Q: What surface does this 80-residue minibinder cover on its target, a DUF465 domain-containing protein from Phyllobacteriaceae?

Target: MSDQEQAEIRLAVARLKQEHADFDAAINAMIQVGCDQLRIQRMKKKKLIIKDKLQELEDKVIPDIIA

Starting binder: SDQEMLDVLLSKAVEEGRPDLIPLVRSMAKRQLSPAGRRRTARRMRSLYERVKAMPPSRRNNGELQRLLLEAAEEVASAQ

Co-folded model of the target and the binder:
């Protein structure tokens, strides 16, 4: 895997981490303000999809130091 | 929809004096909404800003709500 491909994967990982954190915060806020359960479940499903994609990409990241 | 969720969170931010919800809505609007959706959200943020501005200054977190709503509206409207 080229250095350019690694840089693109690391950028995608960073973006997905931000997106995952946003959905996590939105879900917590929706629970606190009493949104309906269907809306909350849709957001939880979106968060799971983001988490799955994040794990898939993280498996492709080559760490700088391997212990 | 994502639009409806963000509209609810904005309304609750004003109703409950929760300015911490505004940066969340700003971030999600930029990432998740179409350009038309972002313009709609920005218009709603400006409308809520005017509503908060008309409220008594003693209302919980009134000043912070005003500042964040106006800043978020400009940022969301200009996001591409």
């Amino acid at each position: 895997m080229s250095d350019q491909e690694q840089a693109e994967i690391r950028l995608a990982v960073a973006r997905l981490k931000q997106e995952h954190a946003d959905f996590d915060a939105a879900i917590n806020a929706m629970i606190q303000v009493g949104c309906d359960q269907l809306r909350i479940q849709r957001m939880k499903k979106k968060k799971l999809i983001i988490k799955d994609k994040l794990q898939e990409l993280e498996d492709k990241v080559i760490p700088d130091i391997i212990a | 929809s994502d639009q409806e969720m963000l509209d609810v969170l904005l309304s609750k931010a004003v109703e409950e004096g929760r300015p911490d919800l505004i940066p969340l809505v700003r971030s999600m609007a930029k990432r998740q909404l179409s350009p038309a959706g972002r313009r709609r959200t920005a218009r709603r943020m400006r409308s809520l800003y005017e509503r908060v501005k008309a409220m008594p200054p003693s209302r919980r977190n009134n000043g912070e709500l005003q500042r964040l709503l106006l800043e978020a509206a400009e940022e969301v409207a200009s996001a591409q």

A: It covers a mostly helical face, where the target's nonpolar Phe23, Ala26, Met30, Val33 and Met43 are bordered by acidic Glu19 and Asp22 and basic Arg39 and Lys46. All structures and binding changes here are computed predictions, not observations.

Q: Would L9Y disrupt binding to the target?

A: Yes, predicted binding is badly disrupted. Leu9, in the binder's first helix, rests against target Met30, and the variant has no reliable placement. Tyrosine is probably too bulky here.

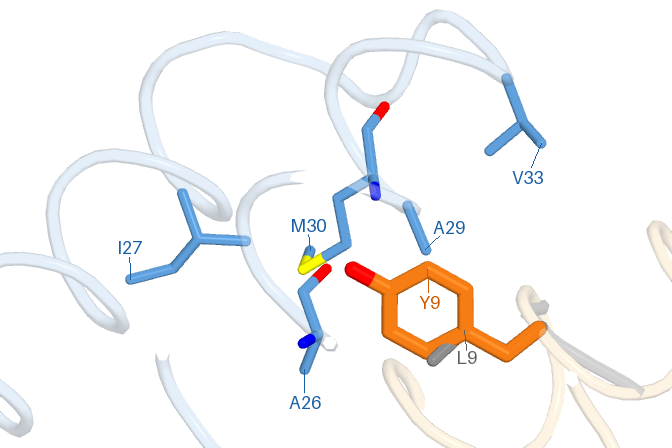
L9Y overlaid on the earlier pose, with the old side chain gray, the new orange, and target Ala26, Ala29 and Met30 among the blue residues. Throughout, dashed lines are the polar contacts of just the one model drawn; some don't hold up in repeat predictions, and the text doesn't count them.

Q: Would E4D with L24Q make a stronger or weaker candidate?

A: Weaker, the prediction suggests. Binder Glu4 grazes target Arg39, while second-helix Leu24 covers target Asp22, Ala25 and Ala26. The variant's pose is uncertain. Polar glutamine may suit those alanines poorly, but neither substitution is isolated.

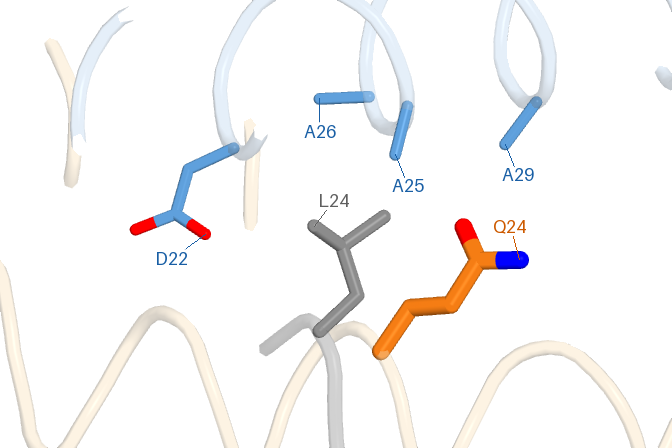
L24Q beside target Asp22, Ala25, Ala26 and Ala29.

Q: How does R18E affect the thermodynamic favourability of binding?

A: Computed favourability goes down. Arg18, in a binder loop, hydrogen-bonds to target Gln32. Shorter glutamate cannot donate such a bond, which may explain why no convincing complex emerges.

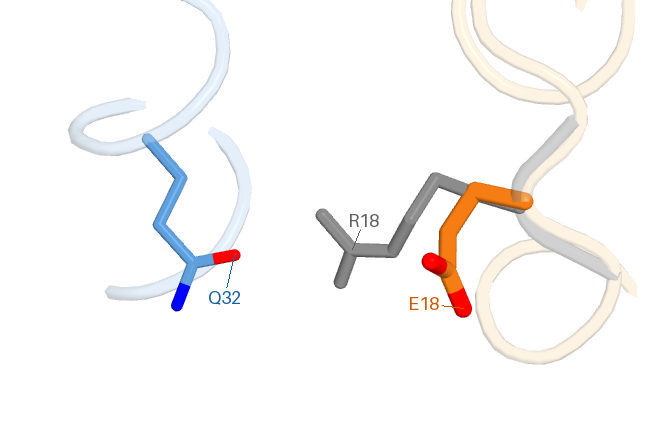
R18E overlaid on the earlier pose, with target Gln32.

Q: How do D2W, M5I and R31W together alter recognition?

A: Predicted recognition worsens. Binder Asp2 and Arg31 form salt bridges with target Lys46 and Asp22 respectively, and binder Met5 touches target Met30 and Met43. Tryptophan cannot replace either charge, though with three substitutions and an uncertain pose, the cause stays open.

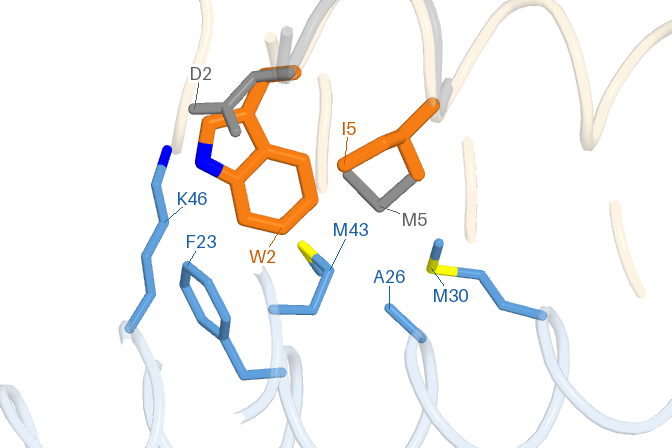
M5I and D2W near target Phe23, Met30, Met43 and Lys46.

Q: Is binding impaired by E4D with E16K?

A: Not at all; predicted binding is enhanced, and this becomes the template, the design later trials build on. Binder Asp4 forms a salt bridge with target Arg39, which glutamate only grazed. Position 16 still just brushes target Val33, and binder Ser27 loses its hydrogen bond to target Asp22. The new bridge may help, but so may the charge reversal at 16.

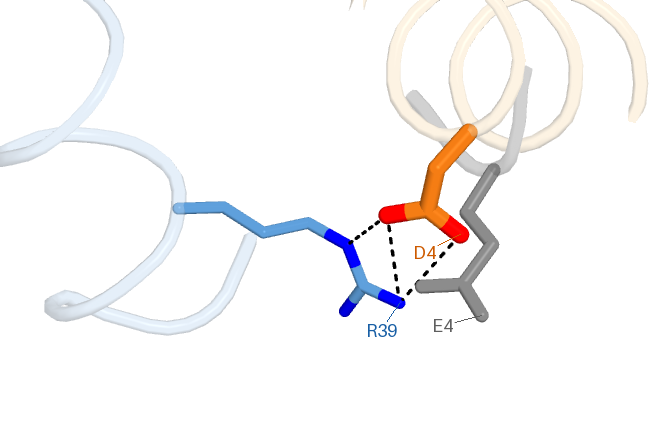
E4D beside target Arg39.

Q: Which binds more tightly, the R31M variant or the template?

A: The template, as modelled. Second-helix Arg31 touches target Gln18 and pairs with Asp22, whereas methionine only leans on target Glu19. Losing the charge pair is the likely cost.

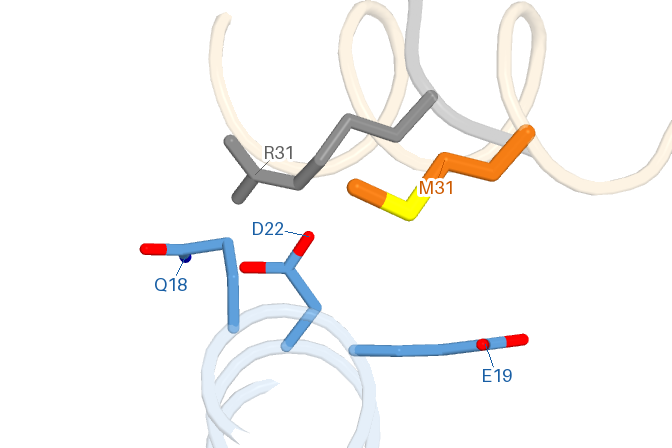
R31M with target Gln18, Glu19 and Asp22.

Q: Would L24V disrupt binding?

A: No, predicted binding looks undisturbed. Valine keeps leucine's contacts with target Ala25 and Ala26, so a smaller nonpolar group apparently suffices. Extra packing elsewhere brings no clear gain, and the template keeps Leu24.

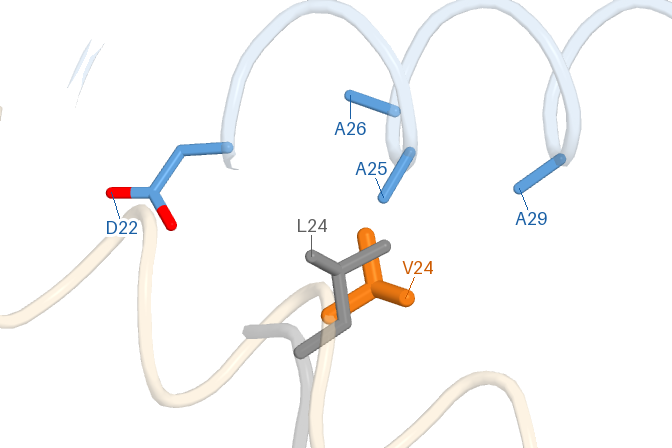
L24V facing target Asp22, Ala25, Ala26 and Ala29.

Q: Would D2E with L9M give a stronger or weaker candidate?

A: Weaker, by prediction. Binder Glu2 preserves the bridge to target Lys46, while position 9 keeps target Met30 but trades Ala29 for Ala26. Packing is also gained elsewhere, so the contacts do not explain the decline.

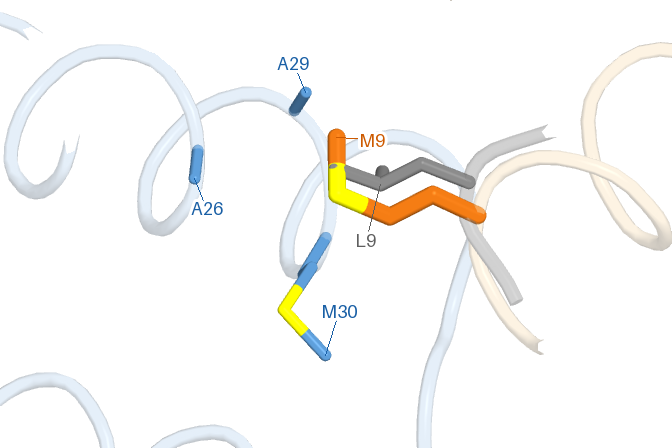
L9M with target Ala26, Ala29 and Met30.

Q: What do D2F, V8I and K12A do to the favourability of binding?

A: It goes up in the prediction, and all three enter the template. Binder position 2 exchanges its bridge to target Lys46 for packing against Asp22 and Phe23. Binder Ile8 and Ala12 retain their predecessors' contacts with target Arg39 and Val33 respectively. Target Phe23 also gains binder Met5 as a partner while losing Met28, and binder Gln32 now hydrogen-bonds to target Asp22. Aromatic packing plausibly helps, though the credit cannot be divided.

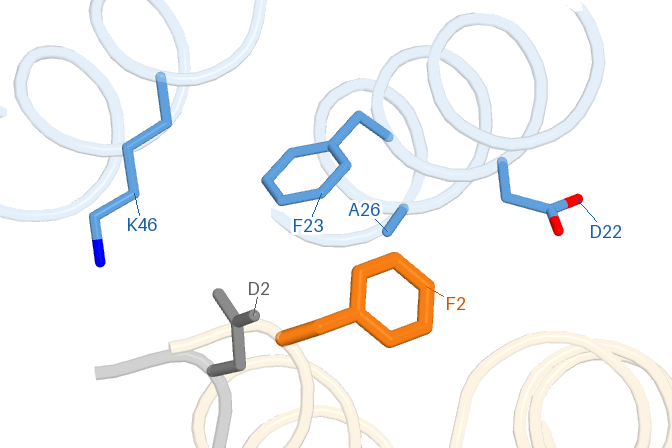
D2F near target Asp22, Phe23, Ala26 and Lys46.

Q: How do M5I, M28H and R31L change recognition?

A: Modelled recognition worsens sharply. In the template, Met5 spans target Phe23, Ala26, Met30 and Met43, binder Met28 meets target Asp22 and Ala26, and Arg31 bridges to that aspartate. The variant has no dependable pose. Leucine removes the charge and isoleucine may lack methionine's reach, but histidine could also contribute.

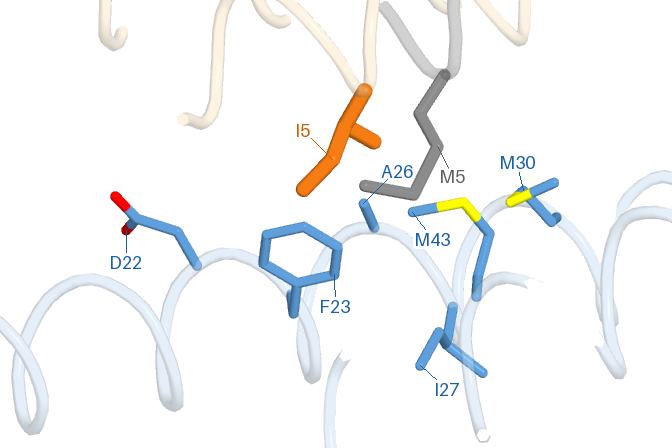
M5I among target Phe23, Ala26, Met30 and Met43.

Q: Is binding impaired by R60P?

A: No, it is predicted to be preserved. Neither residue in this binder loop makes a lasting target contact, and the template stays unchanged.

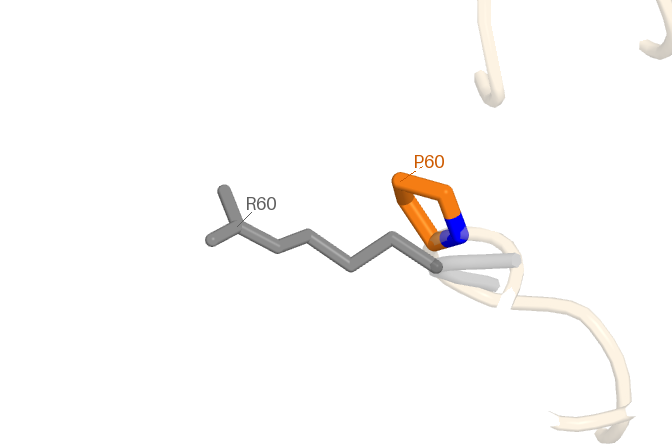
R60P, with no target residue close enough to draw.

Q: Between the Q32I variant and the template, which binds more tightly?

A: The template, by a wide predicted margin. Binder Gln32 lies against target Glu19 and Asp22, hydrogen-bonding to the latter. Isoleucine offers this acidic patch no donor, perhaps explaining why the variant cannot be placed with confidence.

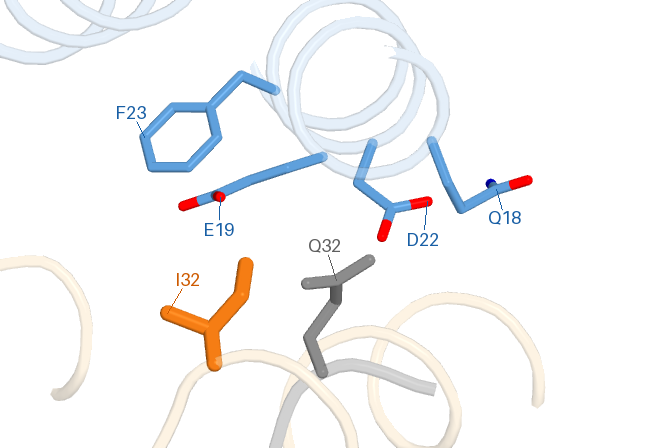
Q32I with target Gln18, Glu19, Asp22 and Phe23.

Q: Would D4V disrupt binding?

A: No, it enhances predicted binding and joins the template. By now binder Asp4 has no persistent target contact. Valine lightly touches target Arg39 and Met43, and binder Phe2 gains target Glu19. Shedding an unpaired charge near nonpolar surface may be the benefit.

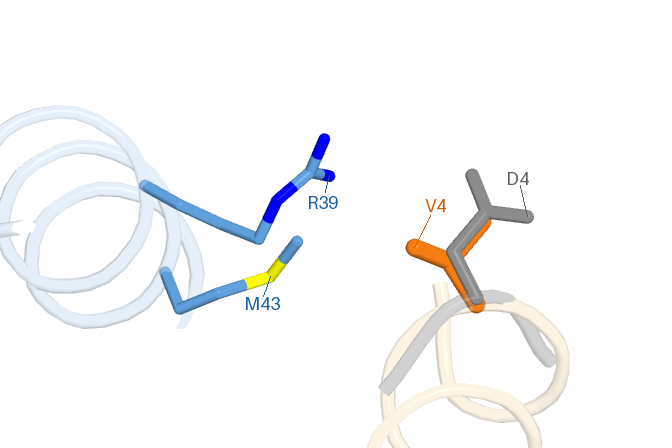
D4V beside target Arg39 and Met43.

Q: Would M5F, L9W and R31Y make a stronger or weaker candidate?

A: Far weaker, as computed, with no trustworthy pose. Binder Met5 and Leu9 both fit against target Ala26 and Met30, where large rings may crowd the interface. Tyrosine also forfeits Arg31's bridge to target Asp22. Any of these could matter.

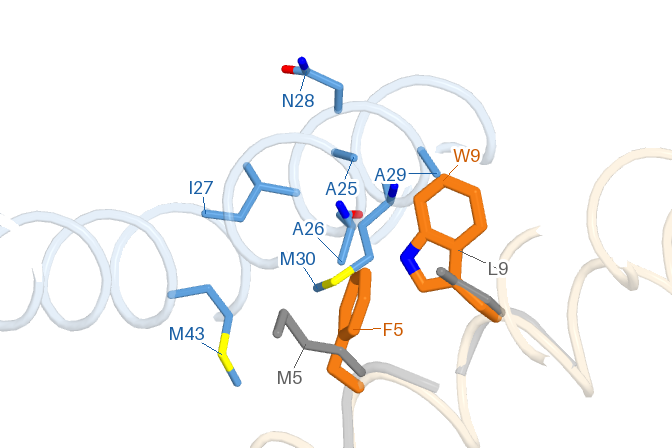
M5F and L9W overlaid on the earlier pose, near target Ala26, Ala29, Met30 and Met43.

Q: How is the favourability of binding affected by A12L?

A: It is essentially unaffected in the prediction, so Ala12 stays. Leucine reaches target Met30 and Cys35 instead of Val33. Binder Glu15 gains a bridge to target Arg39 and Lys16 a hydrogen bond to the target backbone, but binder Met5, Ile8 and Leu9 each lose some packing. These changes may cancel.

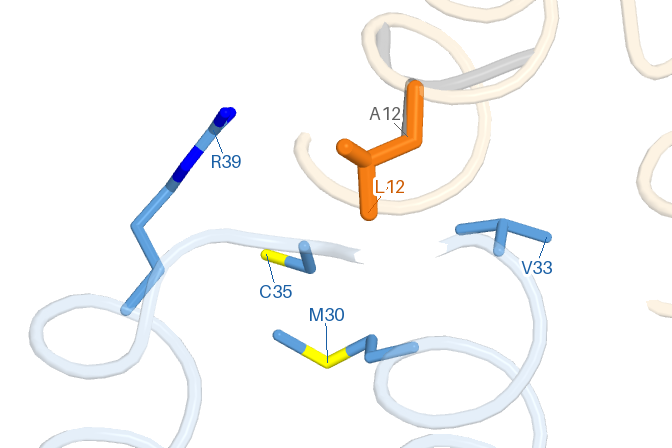
A12L, with the old binder overlaid on the new pose, near target Met30, Val33, Cys35 and Arg39.

Q: How does M28I alter recognition?

A: Predicted recognition improves, and the substitution is kept. Second-helix Met28 touches target Asp22, Ala25 and Ala26, whereas isoleucine retains only Asp22. The contacts do not account for the gain.

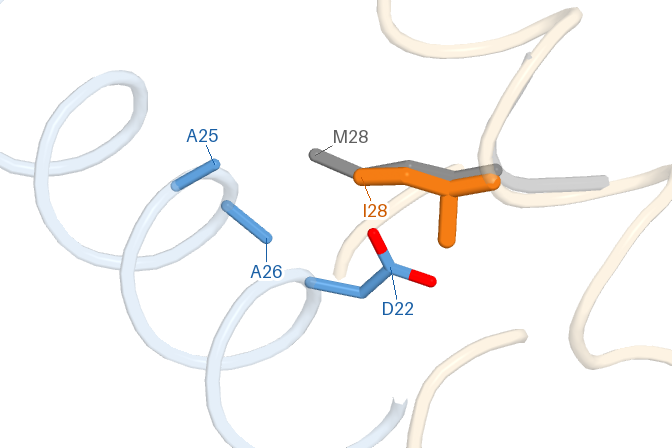
M28I facing target Asp22, Ala25 and Ala26.

Q: Which design is best overall?

A: The one carrying D2F, E4V, V8I, K12A, E16K and M28I. It is predicted to bind far better than the starting binder, with a confidently modelled interface.

Final binder: SFQVMLDILLSAAVEKGRPDLIPLVRSIAKRQLSPAGRRRTARRMRSLYERVKAMPPSRRNNGELQRLLLEAAEEVASAQ

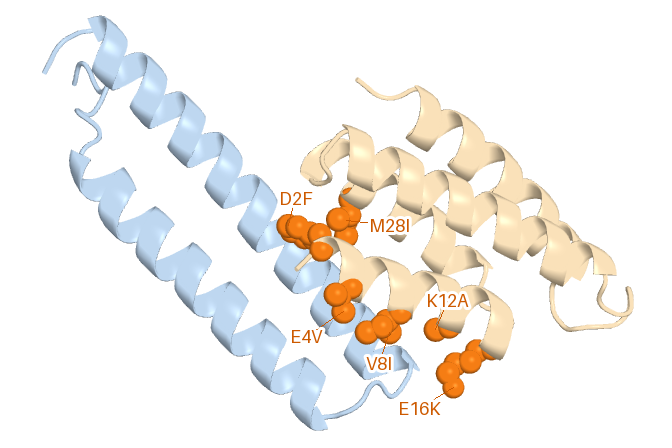
The final complex, with the target pale blue, the binder pale orange and side chains that differ from the start as orange spheres.

Q: What does this target want from a binder?

A: The predictions favor a nonpolar face on the binder's first helix: aromatic Phe2 against target Phe23, flexible Met5 reaching from there to target Met30 and Met43, and Leu9 over target Ala26, Ala29 and Met30. Around that core, the best design has uncharged Val4, Ile8 against target Cys35 and Arg39, and Ala12 and Lys16 against target Val33.

They also favor polar anchors. Target Asp22 takes a positive charge from binder Arg31 and a hydrogen bond from binder Gln32, with branched Ile28 alongside, while binder Arg18 hydrogen-bonds to the target's own Gln32.

The predictions argue against removing those anchors or putting aromatic rings at binder position 9. Replacing Met5 also looks risky, although that evidence comes only from combined substitutions.